# Interface variants of a minibinder against a DUF4326 protein

The target was a DUF4326 domain-containing protein from Hyphomicrobiales, possibly a single domain of it. Its site comprised a short strand, the adjoining loops, and a nearby helix with the loop preceding it.

Target sequence: MTTPVRLQLSRRKGFDLRALSESINGREAMHVGRPGRWGNPFVVGKHGDASHCVDLYKALLAGLLRVGAGPDIEALGRTRRFVAENVHELRGKNLACWCRPGAPCHADVLLQVANRPLRDEVR

Starting binder, 89 residues: NNGNDEGSPEENLRKAKKLMRQFLQAVEDLKRERLPYVIFAFQVKGRFKKIVIRASEIDKAIEEMIRILLKYYGSQHEEALREIVREAQ

A model of the two together, with the target as the first chain:
């Protein structure tokens, strides 16, 4: 079995995410870029450069982010809950976003979180 | 007995104190949970700000928070903010 990977989306004519994902490792693909609820809520330029926005995203998902008052900050709480409740749907799938190969991207954080070894947790 | 709704020095102090208390709660979370760091994110005067609070540099993070709050809410509030910090220790 291969490992899920990040894929780059394209607006070029003929681009077919499903076909690309299959050709690379036979896995389904999931779009995690903007627009959509899987997108990084931290905006390059507004919240820092690309690396900073990914670091903020990682901290948000890891429970290392604390927030004060502000409308943008409440939306971050909704994002954390959404990912926590739904990230199992990404397990085993390639994740596609617009970022260039090798560039900092929140999809890499989602790959790590979605594909962690499962643990049996009982009370 | 009446609250003042304007952007008065009293309102600015109230906002600064609220953010300082929220920030200090993040410091307490870091200590209690033995986290290597937390990031405190907030808005001040419509601007996004963040402070990385590392377990080894808590005093530096406190000074940075004070600096930001004084910059945006007024330097006259320094002693009030420092009093909140002292009370939290």
């Amino acid at each position: 079995m291969t490992t899920p990977v990040r894929l780059q989306l394209s607006r070029r004519k003929g681009f077919d995410l499903r076909a690309l994902s299959e050709s690379i490792n036979g896995r389904e693909a999931m779009h995690v870029g903007r627009p959509g609820r899987w997108g990084n809520p931290f905006v390059v330029g507004k919240h820092g450069d690309a690396s900073h926005c990914v670091d903020l995203y990682k901290a948000l998902l890891a429970g290392l982010l604390r927030v004060g008052a502000g409308p943008d900050i409440e939306a971050l709480g909704r994002t954390r809950r959404f990912v926590a409740e739904n990230v199992h749907e990404l397990r085993g799938k390639n994740l596609a976003c617009w970022c260039r190969p090798g560039a900092p991207c929140h999809a890499d954080v989602l790959l790590q979180v979605a594909n962690r070894p499962l643990r049996d947790e009982v009370r | 007995n009446n609250g003042n709704d304007e952007g008065s020095p009293e309102e600015n102090l109230r906002k600064a104190k609220k953010l300082m208390r929220q920030f200090l709660q993040a410091v307490e979370d870091l200590k209690r949970e033995r986290l290597p760091y937390v990031i405190f994110a907030f808005q001040v005067k419509g601007r996004f700000k963040k402070i990385v609070i590392r377990a080894s540099e808590i005093d530096k993070a406190i000074e940075e928070m004070i600096r930001i709050l004084l910059k945006y809410y007024g330097s006259q509030h320094e002693e009030a903010l420092r009093e909140i910090v002292r009370e939290a220790q």

In the starting design, the binder's first strand paired with the target through backbone hydrogen bonds from binder Ile39 and Ala41 to target Leu64, Arg66 and Gly68. The binder's first helix lay against target Arg66, Gly68 and Ala69, and its second strand faced target His47 and Leu56.

All structures and binding changes described here were computed, not measured. Each variant carried one mutation in the template, meaning the best binder up to that point.

## Around target Leu64

With tyrosine in place of Leu35, in the loop before the binder's first strand, affinity was estimated to be higher than that of the starting design. Both side chains packed against target Leu64, which the broader aromatic ring may have covered better. Elsewhere, binder Gln43 gained a backbone hydrogen bond to target Ala69 and contact with Gly70, while binder Glu33 lost its salt bridge to target Arg66. This variant became the template.

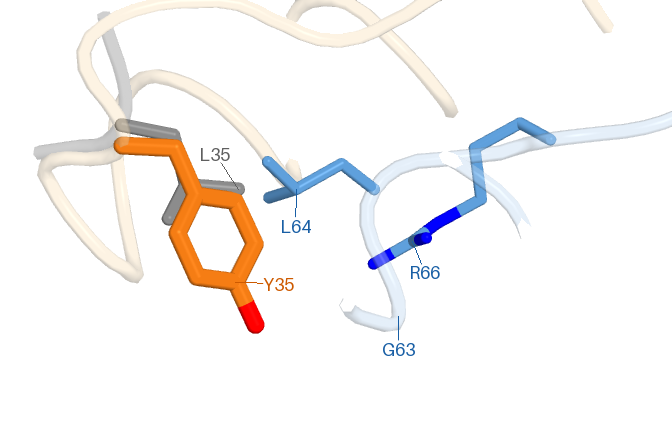
Tyrosine (new side chain, orange) in place of Leu35 (old, gray), with target Gly63, Leu64 and Arg66 (blue). Dashes in these pictures mark polar contacts in a single prediction; some don't hold up in repeat predictions, and the text doesn't count them.

The variant with isoleucine in place of Tyr35 was predicted to bind less tightly than the template. The shorter, branched side chain only grazed target Leu64. The salt bridge from binder Glu33 to target Arg66 returned, suggesting that it was worth less than good coverage of the leucine.

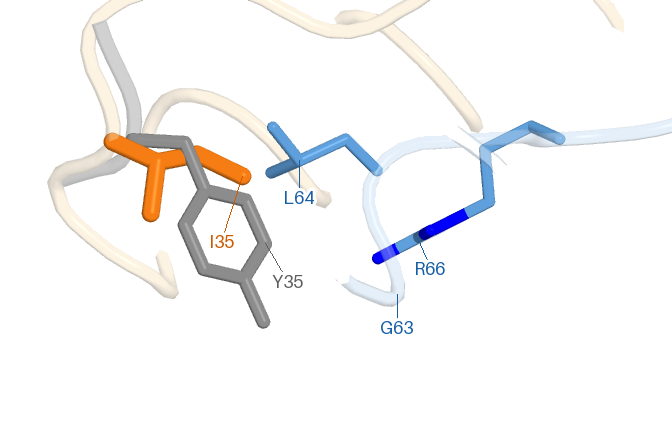
Isoleucine in place of Tyr35, with target Gly63, Leu64 and Arg66.

Computed affinity decreased with phenylalanine in place of Tyr37, on the binder's first strand. The mutation removed only a hydroxyl group, and either ring rested on target Leu64, so the contacts did not explain the loss.

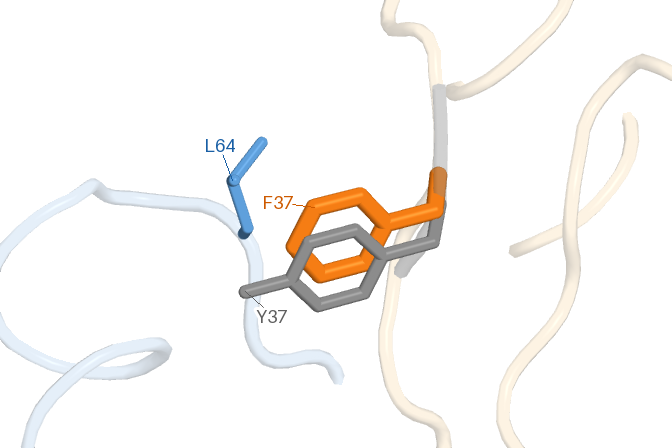
Phenylalanine in place of Tyr37, with target Leu64.

## Facing the target's loops

With glutamate in place of Phe48, on the binder's second strand, modelled binding was far weaker than the template's. The phenyl ring had touched target His47, Leu56 and Pro71, whereas glutamate reached only His47. Binder Gln43 also lost its contacts, and binder Lys50 parted from target Leu56. A carboxylate was probably a poor substitute for a ring against this largely nonpolar patch.

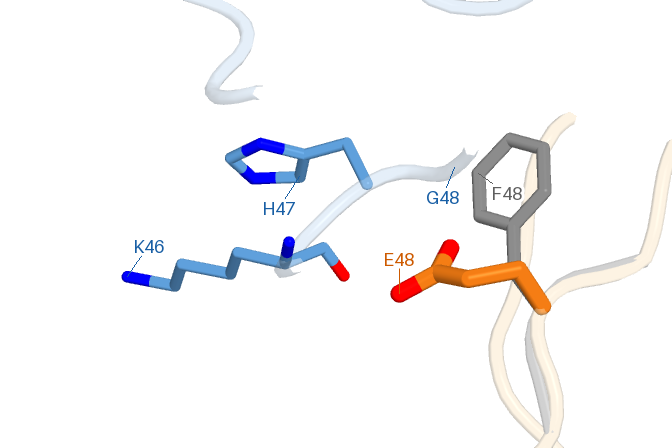
Glutamate in place of Phe48, with the old binder overlaid on the new pose beside target Lys46, His47 and Gly48.

Tyrosine in place of Gln22, in the binder's first helix, was predicted to be an affinity-reducing mutation. Glutamine had touched target Gly68 and hydrogen-bonded to the backbone of Ala69. Tyrosine lay against both but made no such bond, and binder Gln43 and Lys50 again lost contacts. This stretch of target backbone appeared to suit an amide better than a bulky ring.

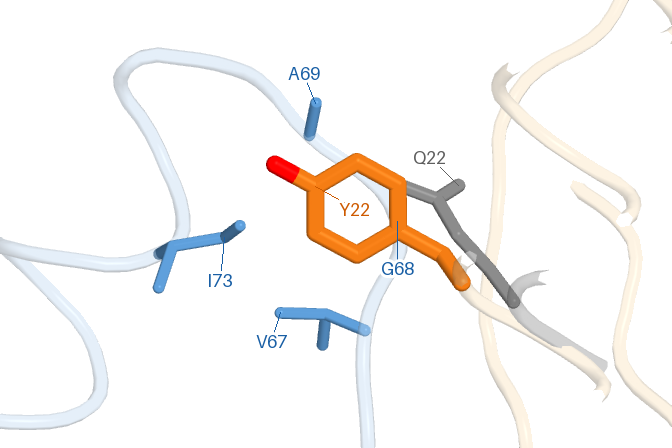
Tyrosine in place of Gln22, with target Val67, Gly68, Ala69 and Ile73.

With glycine in place of Phe42, on the binder's first strand, estimated affinity stayed close to that of the template. Contact with target Gly68 nearly vanished, binder Val38 and Gln43 lost their contacts, and binder Gln22 gained packing against target Ala69. The ring therefore seemed to add little. As with every neutral variant, the template was left unchanged.

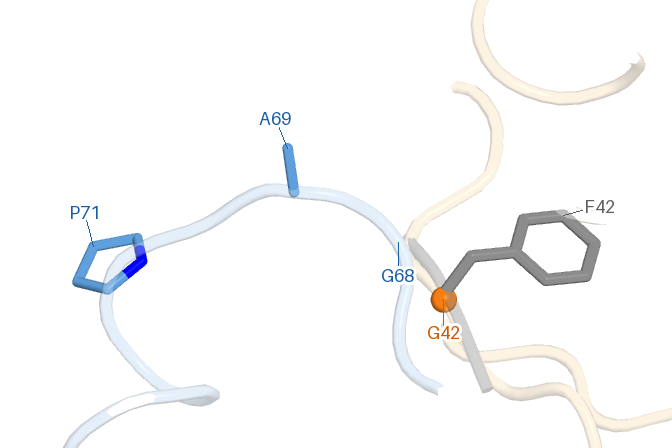
Glycine in place of Phe42, with target Gly68, Ala69 and Pro71.

## The paired strands and the binder's amino terminus

The variant with isoleucine in place of Val38 was expected to bind about as tightly as the template. This first-strand position kept its contact with target Leu64 and now also reached Arg66, but the extra carbon brought no evident benefit.

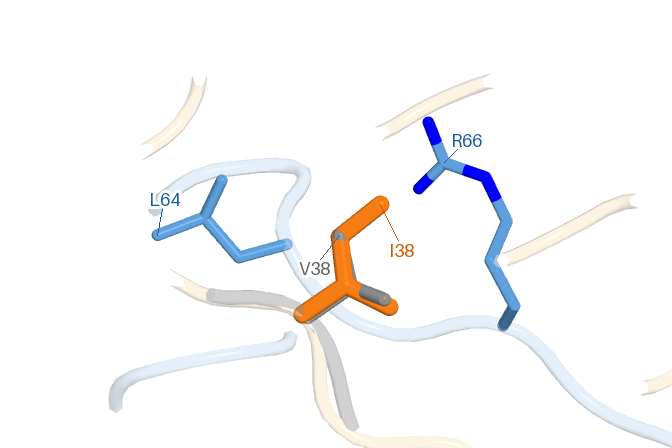
Isoleucine in place of Val38, with target Leu64 and Arg66.

Predicted affinity was maintained with leucine in place of Asn4, in the binder's amino-terminal loop. Neither residue made lasting contact with the target, consistent with a position outside the interface. Binder Val38 exchanged contact with target Leu64 for Arg66.

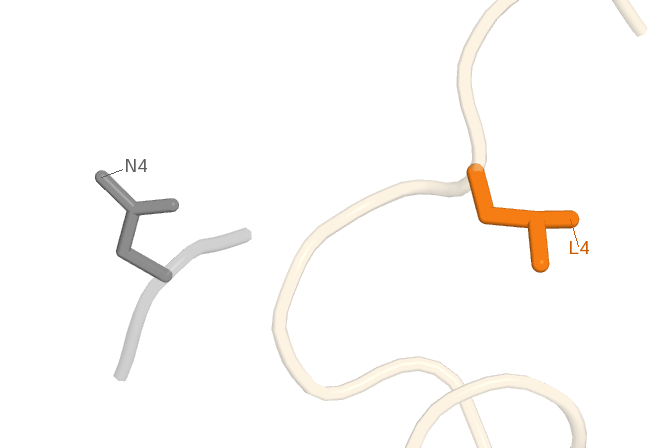
Leucine in place of Asn4, with the old binder overlaid on the new pose and no target residue near enough to draw.

With asparagine in place of Ala41, the variant was computed to bind far more weakly than the template. The backbone bonds to target Arg66 and Gly68 survived, and the new side chain hydrogen-bonded to target His52 and touched Leu56. However, binder Phe48 lost target Leu56 and picked up Lys46, while binder Gln43 lost its contacts. The larger, polar residue probably intruded on nonpolar packing that alanine had left room for.

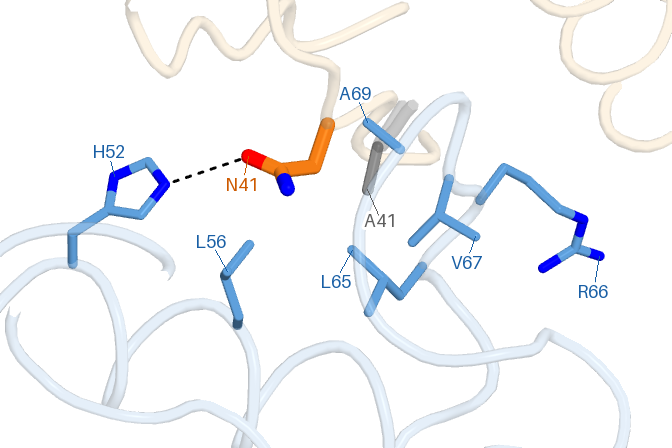
Asparagine in place of Ala41, with target His52, Leu56, Leu65, Arg66, Val67 and Ala69.

Methionine in place of Ile39 was modelled as an affinity-neutral mutation. It preserved the backbone bonds to target Leu64 and Arg66 and the packing against Ala59 and Leu65, and extended to Asp55 and Leu56. Binder Val38 again traded target Leu64 for Arg66. Either hydrophobic side chain appeared adequate between the target's strand and helix.

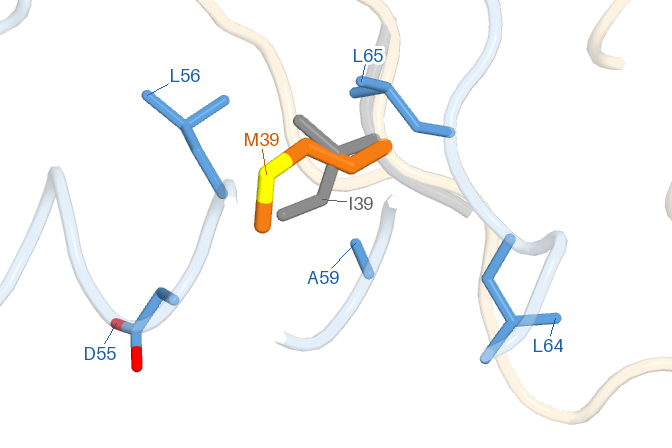
Methionine in place of Ile39, with target Asp55, Leu56, Ala59, Leu64 and Leu65.

## Around target Pro71

With arginine in place of Phe48, affinity was estimated to be far lower than that of the template. Arginine stayed against target His47, hydrogen-bonded to it and formed a salt bridge with target Asp72. It gave up target Leu56 and Pro71, however, and brought its positive charge near that of Lys46. Among other shifts, binder Gln43 lost its contacts and binder Ile39 reached target Leu56. Since both charges fared badly here, loss of the ring's nonpolar packing was the likeliest shared cause.

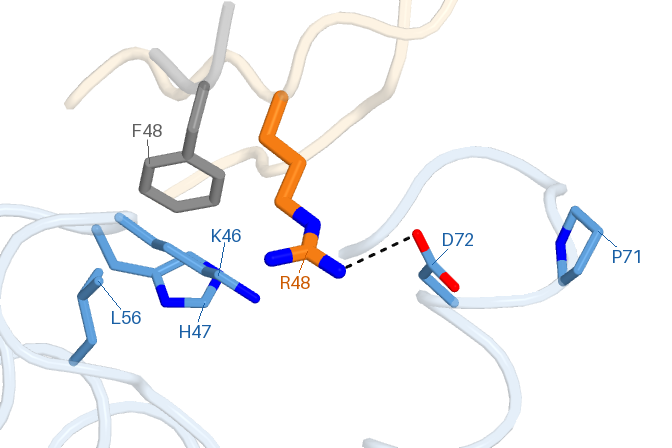
Arginine in place of Phe48, with target Lys46, His47, Leu56, Pro71 and Asp72.

The variant with serine in place of Gln43, on the binder's first strand, was predicted to bind about as well as the template. Serine lost the contact with target Gly70 but kept the hydrogen bond to Ala69, which joined the two backbones and did not involve the side chain.

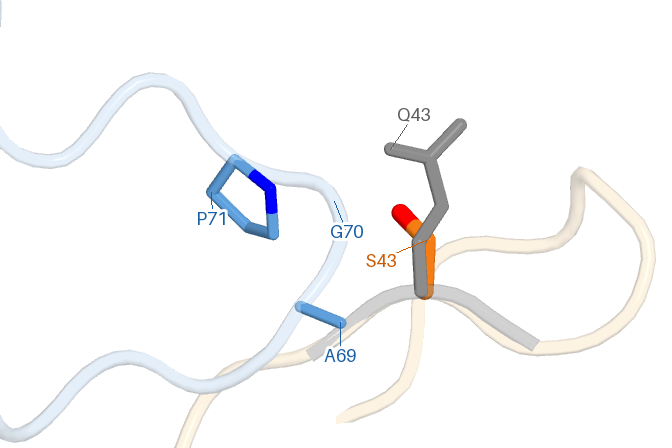
Serine in place of Gln43, with target Ala69, Gly70 and Pro71.

## The target's helix and the loop before the binder's first strand

Computed affinity increased with arginine in place of Lys50, on the binder's second strand. Lysine had rested against target His52 and Leu56, and arginine did the same while adding a hydrogen bond to His52. Binder Ile39 also gained contact with target Asp55. The longer side chain and its guanidinium group probably supplied a well-placed donor without sacrificing packing. This variant, which retained Tyr35, became the template.

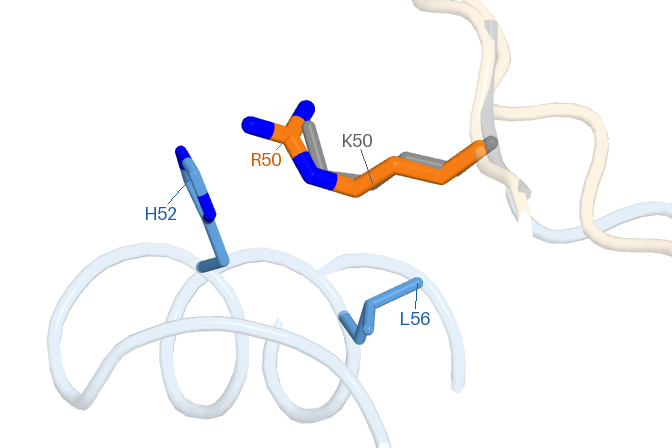
Arginine in place of Lys50, with target His52 and Leu56.

With lysine in place of Pro36, variant and template were predicted to bind about equally. Neither residue engaged the target steadily, and this binder loop apparently tolerated both the added charge and the loss of proline's rigidity.

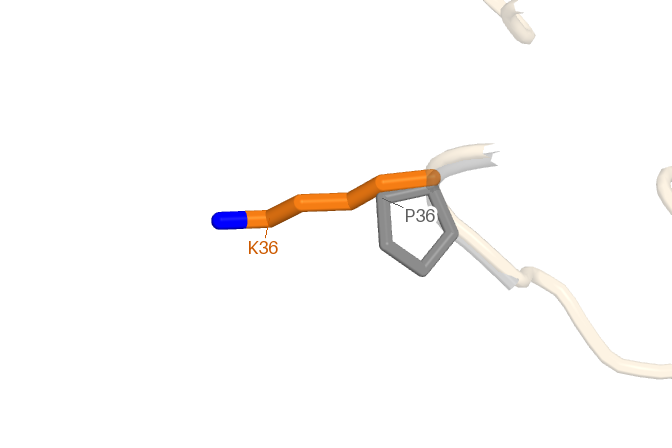
Lysine in place of Pro36, with no target residue near enough to draw.

Leucine in place of Arg50 was modelled as a strongly affinity-reducing mutation. Leucine still touched target Leu56 but lost both the packing and the hydrogen bond with His52. Binder Leu19, Ile39 and Phe42 also lost contact with target Ala69, Asp55 and Gly68, respectively. The order of arginine, lysine and leucine suggested that this position was rewarded for how fully it engaged target His52.

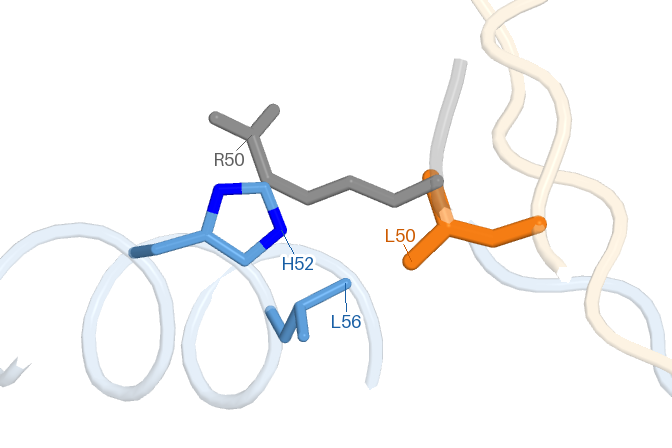
Leucine in place of Arg50, with target His52 and Leu56.

## Around target Arg66

With serine in place of Asp29, in the binder's first helix, estimated affinity was close to that of the template. The salt bridge to target Arg66 gave way to a hydrogen bond, so a neutral polar partner seemed sufficient.

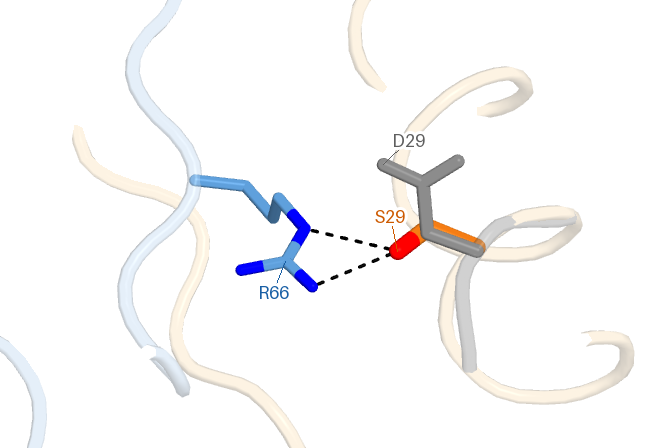
Serine in place of Asp29, with target Arg66.

The variant with glutamine in place of Ala26, one turn earlier in that helix, was expected to bind less tightly than the template. Glutamine kept alanine's packing against target Arg66 and added a hydrogen bond, and binder Gln43 reached target Pro71. The salt bridge from binder Asp29 was lost, however. The larger side chain may have crowded the arginine, although the contacts did not establish this.

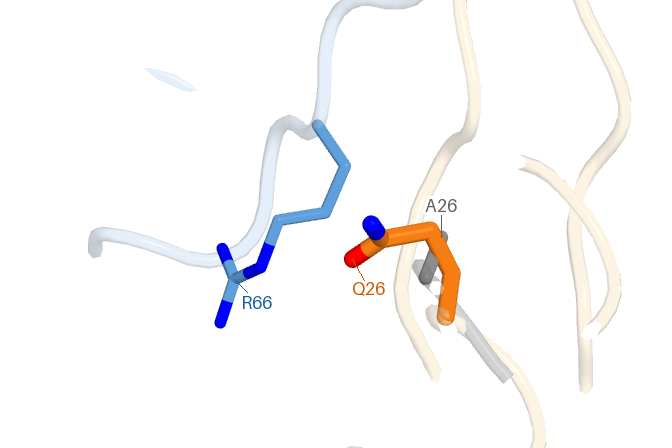
Glutamine in place of Ala26, with target Arg66.

## The interface as a whole

The best design carried tyrosine in place of Leu35 and arginine in place of Lys50. Its predicted binding was far better than that of the starting design, and its interface was modelled with confidence.

Final binder: NNGNDEGSPEENLRKAKKLMRQFLQAVEDLKRERYPYVIFAFQVKGRFKRIVIRASEIDKAIEEMIRILLKYYGSQHEEALREIVREAQ

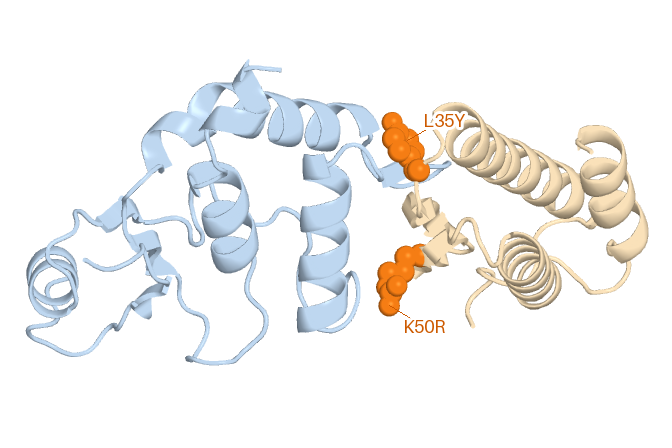
The final complex, with the target in pale blue, the binder in pale orange and the altered side chains, Tyr35 and Arg50, as orange spheres.

The predictions favored a binder whose strand paired with the target backbone between Leu64 and Ala69, with a hydrophobic residue such as isoleucine or methionine at binder position 39 and a small one, alanine, at 41. Around that strand, they favored tyrosines at binder positions 35 and 37 against target Leu64, phenylalanine at 48 across target His47, Leu56 and Pro71, and arginine at 50 reaching target His52. In the binder's helix, they preferred glutamine at 22 for the target backbone and alanine at 26 beside target Arg66, with aspartate or serine at 29. Binder positions 4, 36, 38, 42 and 43 tolerated the one substitution tried at each.

The mutations most strongly disfavored in the binder were a charged residue at 48, a larger polar residue at 41 and a shorter nonpolar one at 50. New hydrogen bonds or salt bridges did not improve predicted binding where they came at the expense of existing contacts.